The target is an FMN-binding domain-containing protein from the FCB group.

Target sequence: MTLALAVLLLTAQNPAAPPAKLVASIARLFGPGTRVDTLRVDTASVLRVSRADSLLGFAAVGNVLGKDQPITFLVAIDPADRLKDVDILVYREPYGGEVAYEPWRRQFRGKSAGDSLRVGKEIRSISGATISVHAVTRGVRRMLSDLTAWHQSGAIR

Starting nanobody, numbered sequentially along its chain: EVQLVESGGGLVRAGGSLRLSCAASLRTSPSTRIMMGWFRQDPGKEREFVAAISLSSGKTSYPDSVKGRFTISKDNARNAVYLQMNNLKPEDTAVYYCAVVLKDLAKQRFYFYWGQGTQVTVSS

Predicted starting complex, target first:
Amino acid sequence: MTLALAVLLLTAQNPAAPPAKLVASIARLFGPGTRVDTLRVDTASVLRVSRADSLLGFAAVGNVLGKDQPITFLVAIDPADRLKDVDILVYREPYGGEVAYEPWRRQFRGKSAGDSLRVGKEIRSISGATISVHAVTRGVRRMLSDLTAWHQSGAIR
Amino acid sequence: EVQLVESGGGLVRAGGSLRLSCAASLRTSPSTRIMMGWFRQDPGKEREFVAAISLSSGKTSYPDSVKGRFTISKDNARNAVYLQMNNLKPEDTAVYYCAVVLKDLAKQRFYFYWGQGTQVTVSS
């Protein structure tokens, strides 16, 4: 079994993300020398990231509909259930791809499930990318809520 | 532990070529699969995927920005990979990091490491 198969299993319940992009995102967000374990919760897969047996956080891949095509994204949380970052793994439309740029994504850092996470409140929009901004923000809010609930209930630990 | 030794960076004129090398010092089991590759990063930007190759299958992966210009190859005996970079452009200027992903098939687990980086500068 190859690394490509393992990454495909991580995306089996979502539209495909290229294996290298998923690995690159995890590596960027959590750094080197990390171990990643795949956990199953209901129909979802959650990545547990650790270093030297210390938990660094969790990550999951999600999809939301933009204007006409799915946007594939990753949400990562730290052990305190705060967003470490959001990453756009696949963007499939000619417009609105600015949601992938770090200046917009960094607005999510440090937020928790208790925050509103709404466009026009905590999250600024992008001119020319409004549909994608709303879609990604909603997707991030839902996944942060799910990851938080799973972690707090012990379904992931 | 994993140690990565990178080499081959430098200054080159636009249109030129460079070949990067990376060797990994690895301790692995028979159930471990290895993917190696390259990332790059400009100051103030996020690290960008450049190329990857599976040491077991030889399957390669590239983003569109370098496809057709960059070629990754492997030497399994040395746990090494090489990045041939042709038709270099000023936007290829970055620190290039060798990376390794170890997949433990028995445990459905992977580990990620990268090196210290080597500077590539492409002048116009």

All structures and binding changes here come from computational prediction, not from measurement.

Step 1. For the R109->P variant, the predicted strength of binding shrinks. In the starting design, R109 of the binder's CDR3 loop forms a salt bridge with target D37 and lies against target R35, despite their like charges. With proline, the binder cannot be placed reliably. Proline removes the charge and restricts the backbone, and either could matter beside a target strand. The starting design remains the parent sequence, the best so far, on which the next step builds.

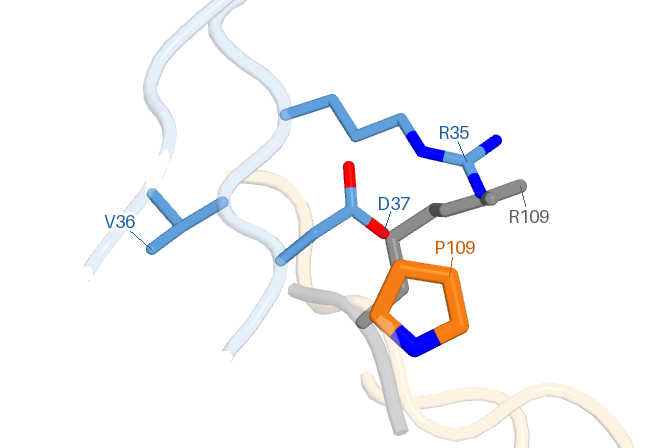
R109->P beside target R35, V36 and D37, with the old side chain gray, the new one orange and target residues blue. The close-ups each come from a single predicted structure, whose polar contacts are dashed; a bond that most other predictions lack is treated as absent in the text.

Step 2. F110->W, applied to this binder, yields a tighter predicted binder. This CDR3 position keeps its backbone hydrogen bond and packing with target V36, but trades target L10 for L22, V23 and L47. The larger ring plausibly covers that hydrophobic patch better. The pose also shifts, with framework F49 moving from target A20 to A24, so the gain may not be purely local. W110 enters the parent sequence.

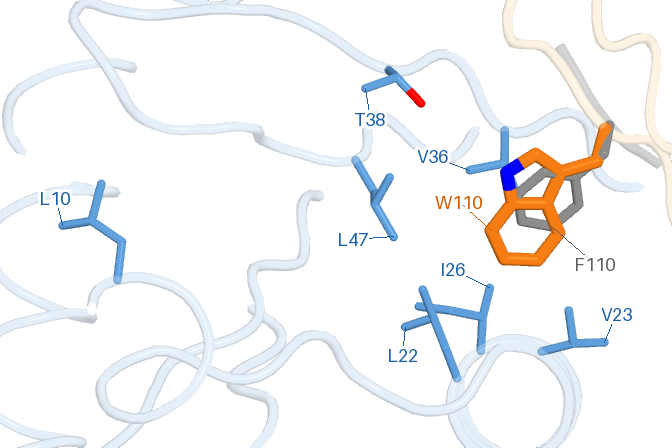
F110->W among target L10, L22, V23, V36 and L47.

Step 3. The modeled complex suggests that F112->I leaves binding about where the parent sequence has it. In CDR3, F112 rests on target helix residues V23, I26 and A27, while its backbone hydrogen-bonds to target G33 and T34. Isoleucine keeps all of this except V23, so a smaller hydrophobic side chain appears adequate. The substitution is not kept.

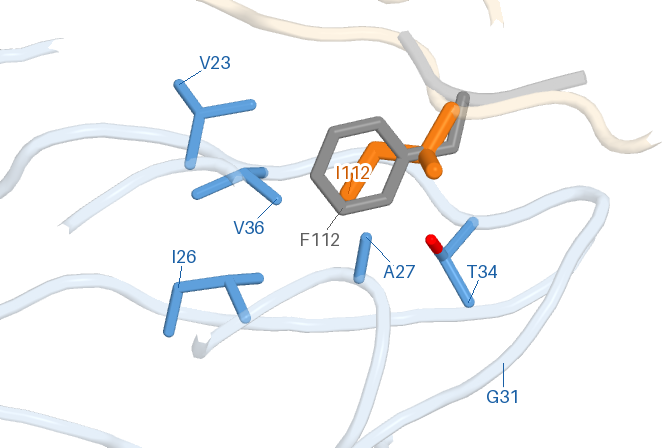
F112->I near target V23, I26, A27 and T34.

Step 4. The binder with Q108->E + W110->M is predicted to outbind the parent sequence. At CDR3 position 108, glutamate retains the backbone hydrogen bond to target T38 and adds a salt bridge with target R40, which neutral glutamine cannot make. M110 holds on to target V36 but gives up L22, V23 and L47. The new charge pair may outweigh the lost packing, although neither substitution is tested alone. Both are carried forward.

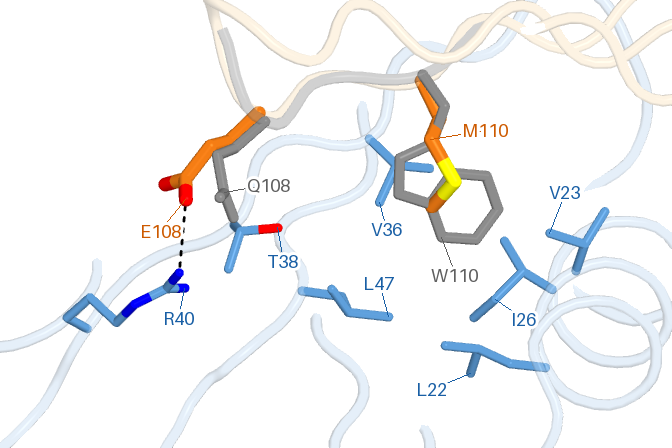
Q108->E + W110->M with target L22, V23, V36, T38, R40 and L47.

Step 5. Next comes Y111->W, a predicted regression from the parent sequence. Both the old and the new ring at this CDR3 position lie against target R35, as aromatic groups often do with arginine. The larger ring finds no new partner, and the contacts do not explain why it fares worse. Y111 stays.

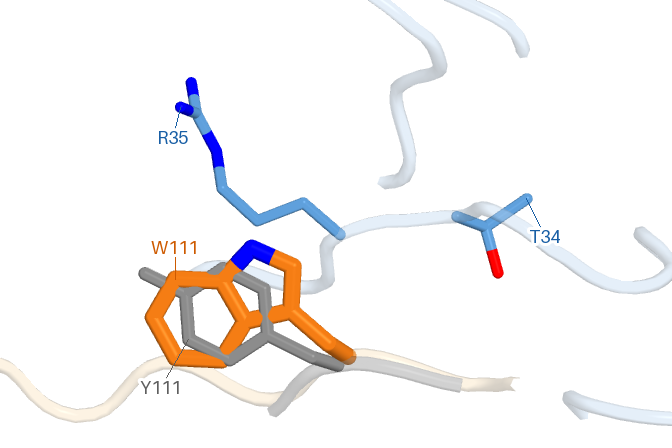
Y111->W beside target T34 and R35.

Step 6. The substitution under evaluation is F112->Y, and the result is a far looser predicted binder than the parent sequence. Tyrosine preserves the packing against target V23, I26, A27 and V36, along with the backbone bonds to G33 and T34. One possible cost is its hydroxyl: burying a polar group among nonpolar side chains is unfavorable unless it finds a hydrogen-bond partner. F112 is retained.

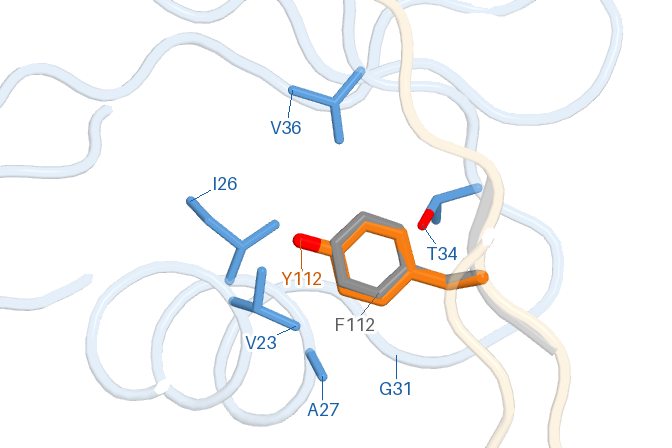
F112->Y among target V23, I26, A27 and V36.

Step 7. With F112->G, predicted binding strength falls sharply. Glycine removes the ring that spans the target's helix and V36 on the neighboring strand, and no dependable binding arrangement emerges. Read alongside the isoleucine and tyrosine variants, this suggests that position 112 needs nonpolar bulk, though not necessarily a ring. The parent sequence is unchanged.

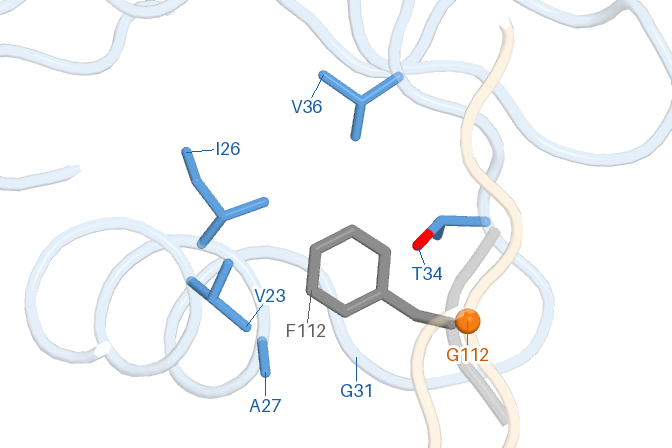
F112->G, laid onto the earlier design's pose, with target V23, I26, A27 and V36.

Step 8. Applying A52->P yields a binder predicted to be roughly equivalent to the parent sequence. Neither residue makes a consistent target contact from this CDR2 position. Elsewhere, framework F39 loses target A24 and A27, while binder F49 picks up A27 and binder E108 gains a hydrogen bond with target T38. These rearrangements may offset one another, and proline is not adopted.

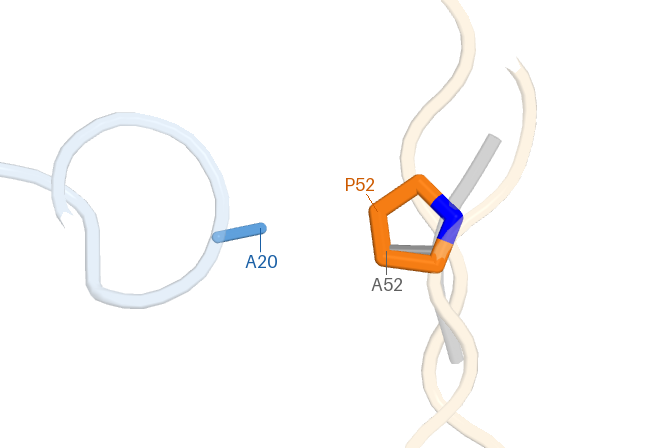
A52->P near target A20.

Step 9. The modeled complex suggests that E108->G greatly loosens binding relative to the parent sequence. The salt bridge to target R40 and the backbone bond to T38 both disappear, leaving glycine only grazing target V36, D37 and T38. Glycine can make backbone hydrogen bonds, so losing this one hints that added flexibility unsettles the loop. E108 stays.

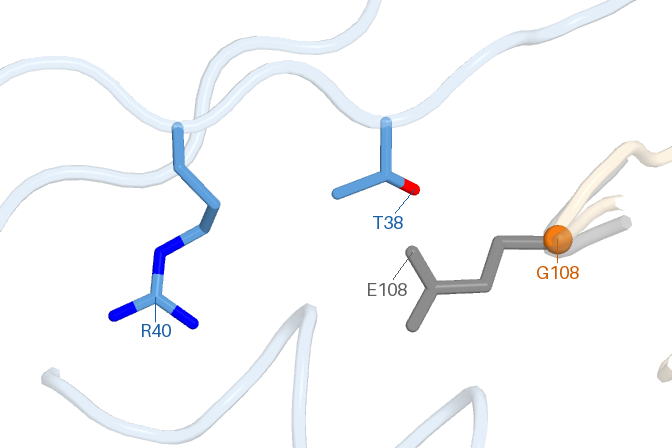
E108->G beside target T38 and R40.

Step 10. The binder with E108->H + R109->D is predicted to underperform the parent sequence by a wide margin. The original residues pair with target R40 and D37, respectively. Histidine is mostly neutral, and aspartate would put a negative charge near D37. That mismatch is a plausible cause, but the variant's placement is too uncertain to read contacts from. Neither substitution is kept.

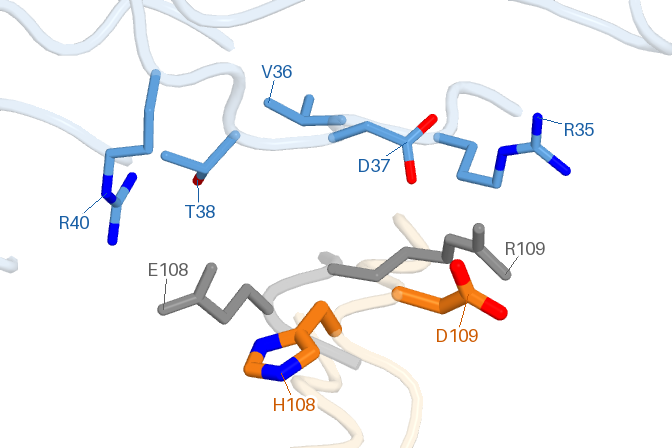
E108->H + R109->D, laid onto the earlier design's pose, with target R35, D37, T38 and R40.

Step 11. E108->W + R109->D registers as a large predicted regression from the parent sequence. Again the charges that complement target R40 and D37 are gone, and the model settles on no trustworthy complex. A large aromatic at 108 does not rescue the design. Because aspartate at 109 never appears alone, its share of the loss is unknown. The pair is discarded.

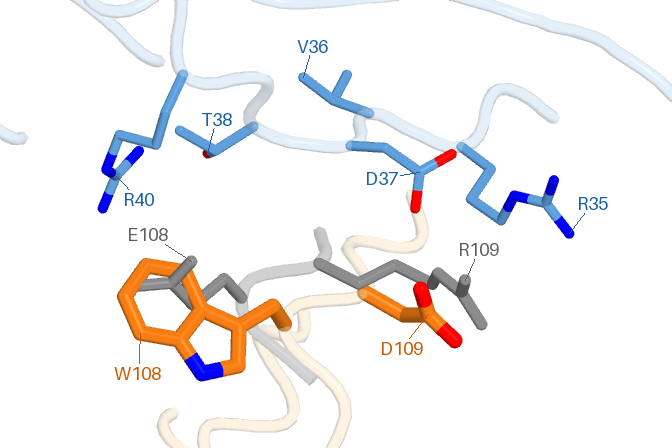
E108->W + R109->D, laid onto the earlier design's pose, with target R35, D37, T38 and R40.

Step 12. Here E108->I is evaluated, and the variant is expected to bind far more loosely than the parent sequence. Isoleucine cannot pair with target R40, and the binder's position becomes uncertain. The missing salt bridge is probably only part of the reason, since glutamine earlier held the backbone bond to target T38 without it. A branched, nonpolar side chain may also suit this polar site poorly. E108 is retained.

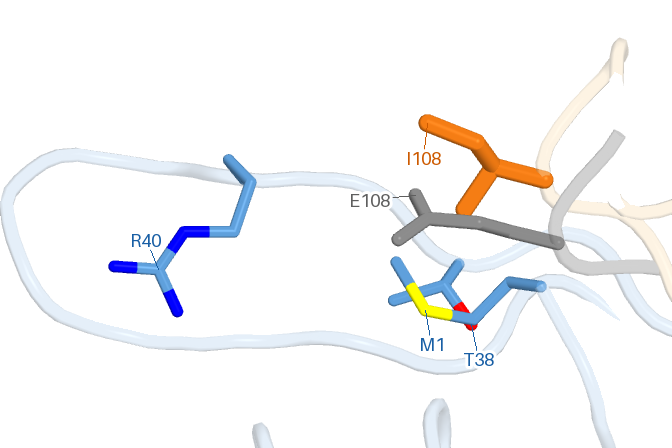
E108->I with target M1, T38 and R40.

Step 13. For the Y111->G variant, predicted binding weakens greatly. The ring that lies against target R35 is removed, and the resulting complex is too uncertain to interpret. Binder residues 110 and 112 both hydrogen-bond to the target backbone, so a flexible glycine between them may disturb that pairing as well. The parent sequence keeps Y111.

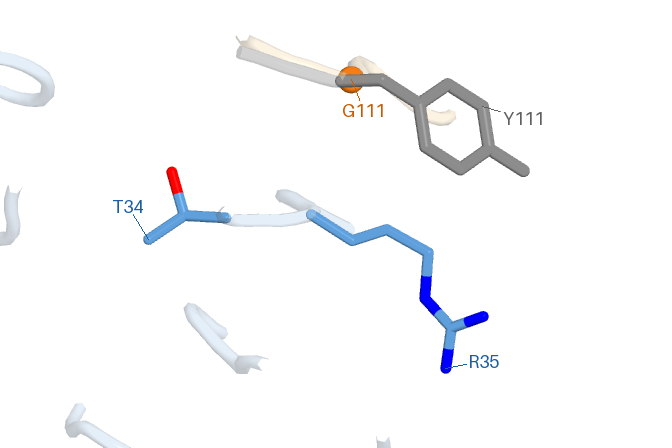
Y111->G beside target T34 and R35.

Step 14. R109->I + M110->V, applied to the parent sequence, yields a much looser predicted binder. Isoleucine cannot form the salt bridge to target D37, and valine offers a shorter, branched side chain where methionine meets target V36. No reliable pose shows which matters more, although every variant that replaces binder R109 has fared worse. Both substitutions are dropped.

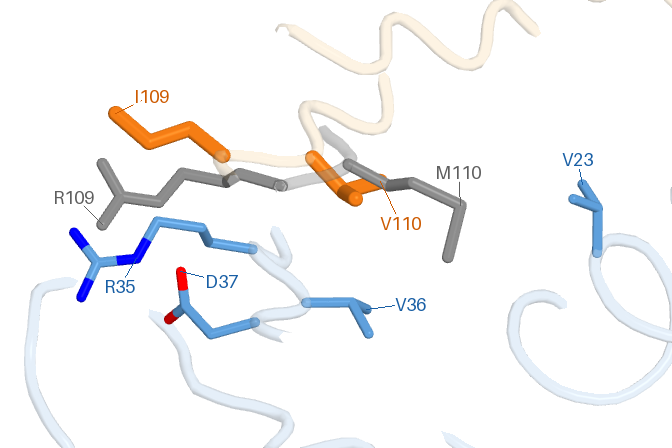
R109->I + M110->V, laid onto the earlier design's pose, with target V23, R35, V36 and D37.

Step 15. Modeling suggests that A52->W + M110->L loosens binding compared with the parent sequence. Tryptophan reaches target A20 and V23, where alanine has no lasting contact, and leucine reproduces methionine's backbone bond and packing with target V36. The contacts alone therefore do not account for the loss. Tryptophan could be too bulky, or leucine could fit less well, and this step cannot separate the two. Neither is carried forward.

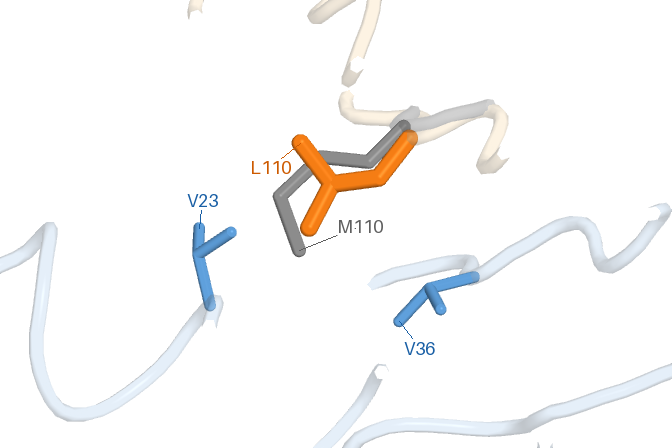
M110->L near target V23 and V36.

Step 16. The binder with A52->V outbinds the parent sequence in the prediction. Valine gives this CDR2 position a steady contact with target A20. Binder M35 in CDR1 also gains target P19, and binder E108 adds a hydrogen bond with target T38. In the framework, W114 loses target A27, while E46 loses its salt bridge to target R28 but escapes the like charge of target D85. A modest increase in nonpolar bulk seems to seat the binder better against the helix. V52 joins the parent sequence.

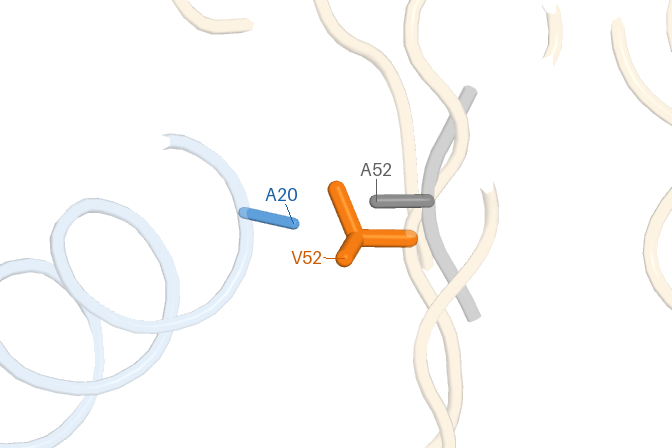
A52->V beside target A20.

Step 17. S54->Y comes out as a predicted regression from the parent sequence. Serine at this CDR2 position has no regular target partner, whereas tyrosine touches target P19 and A20 and hydrogen-bonds to the A20 backbone. However, binder M35 loses A20, and binder E46 returns to target R28 and the like-charged D85. Tyrosine may be winning its contacts at the expense of a better existing fit. S54 stays.

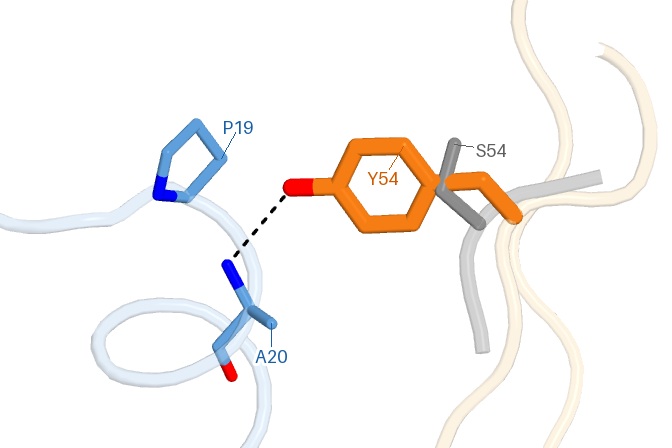
S54->Y beside target P19 and A20.

The best design overall is the one from step 16, which differs from the start by A52->V + Q108->E + F110->M. It is predicted to bind far better than the starting nanobody, and its interface is modeled with confidence.

Final sequence: EVQLVESGGGLVRAGGSLRLSCAASLRTSPSTRIMMGWFRQDPGKEREFVAVISLSSGKTSYPDSVKGRFTISKDNARNAVYLQMNNLKPEDTAVYYCAVVLKDLAKERMYFYWGQGTQVTVSS

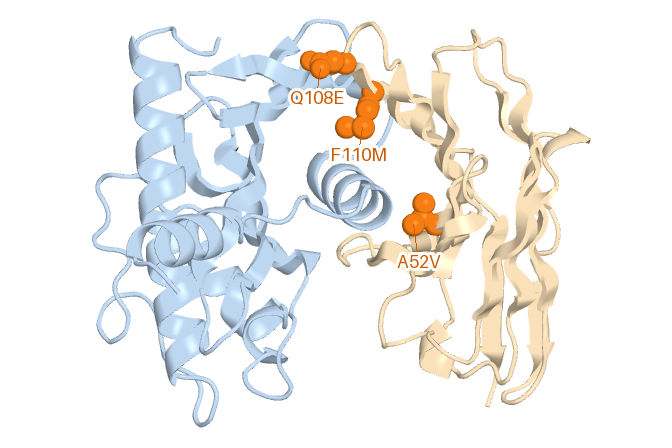
The whole final complex, with the target pale blue, the binder pale orange and the side chains that differ from the start shown as orange spheres.

The predictions favor a binder whose CDR3 residues 108 to 112 run along the target's strand, making backbone hydrogen bonds to G33, T34, V36 and T38. One end of this stretch calls for complementary charges, with glutamate at 108 facing target R40 and arginine at 109 facing target D37. Position 110 carries a hydrophobic side chain against target V36: tryptophan is favored over phenylalanine, and methionine serves well in combination with E108. At 111, tyrosine is preferred to tryptophan or glycine against target R35. Position 112 favors nonpolar bulk against target I26 and A27, supplied by phenylalanine or, in an earlier parent sequence, about equally well by isoleucine.

The target's helix is further covered by hydrophobic binder residues M35, F39, F49 and V101, which are never varied here, and by a compact valine at 52 against target A20. The predictions disfavor glycine at 108, 111 or 112, isoleucine at 108, replacement of binder R109, a hydroxyl on the ring at 112, and tyrosine at 54. They also give no support to adding large aromatics to CDR2 simply to touch more of the target, since both variants that do so gain contacts there yet are predicted to bind less well.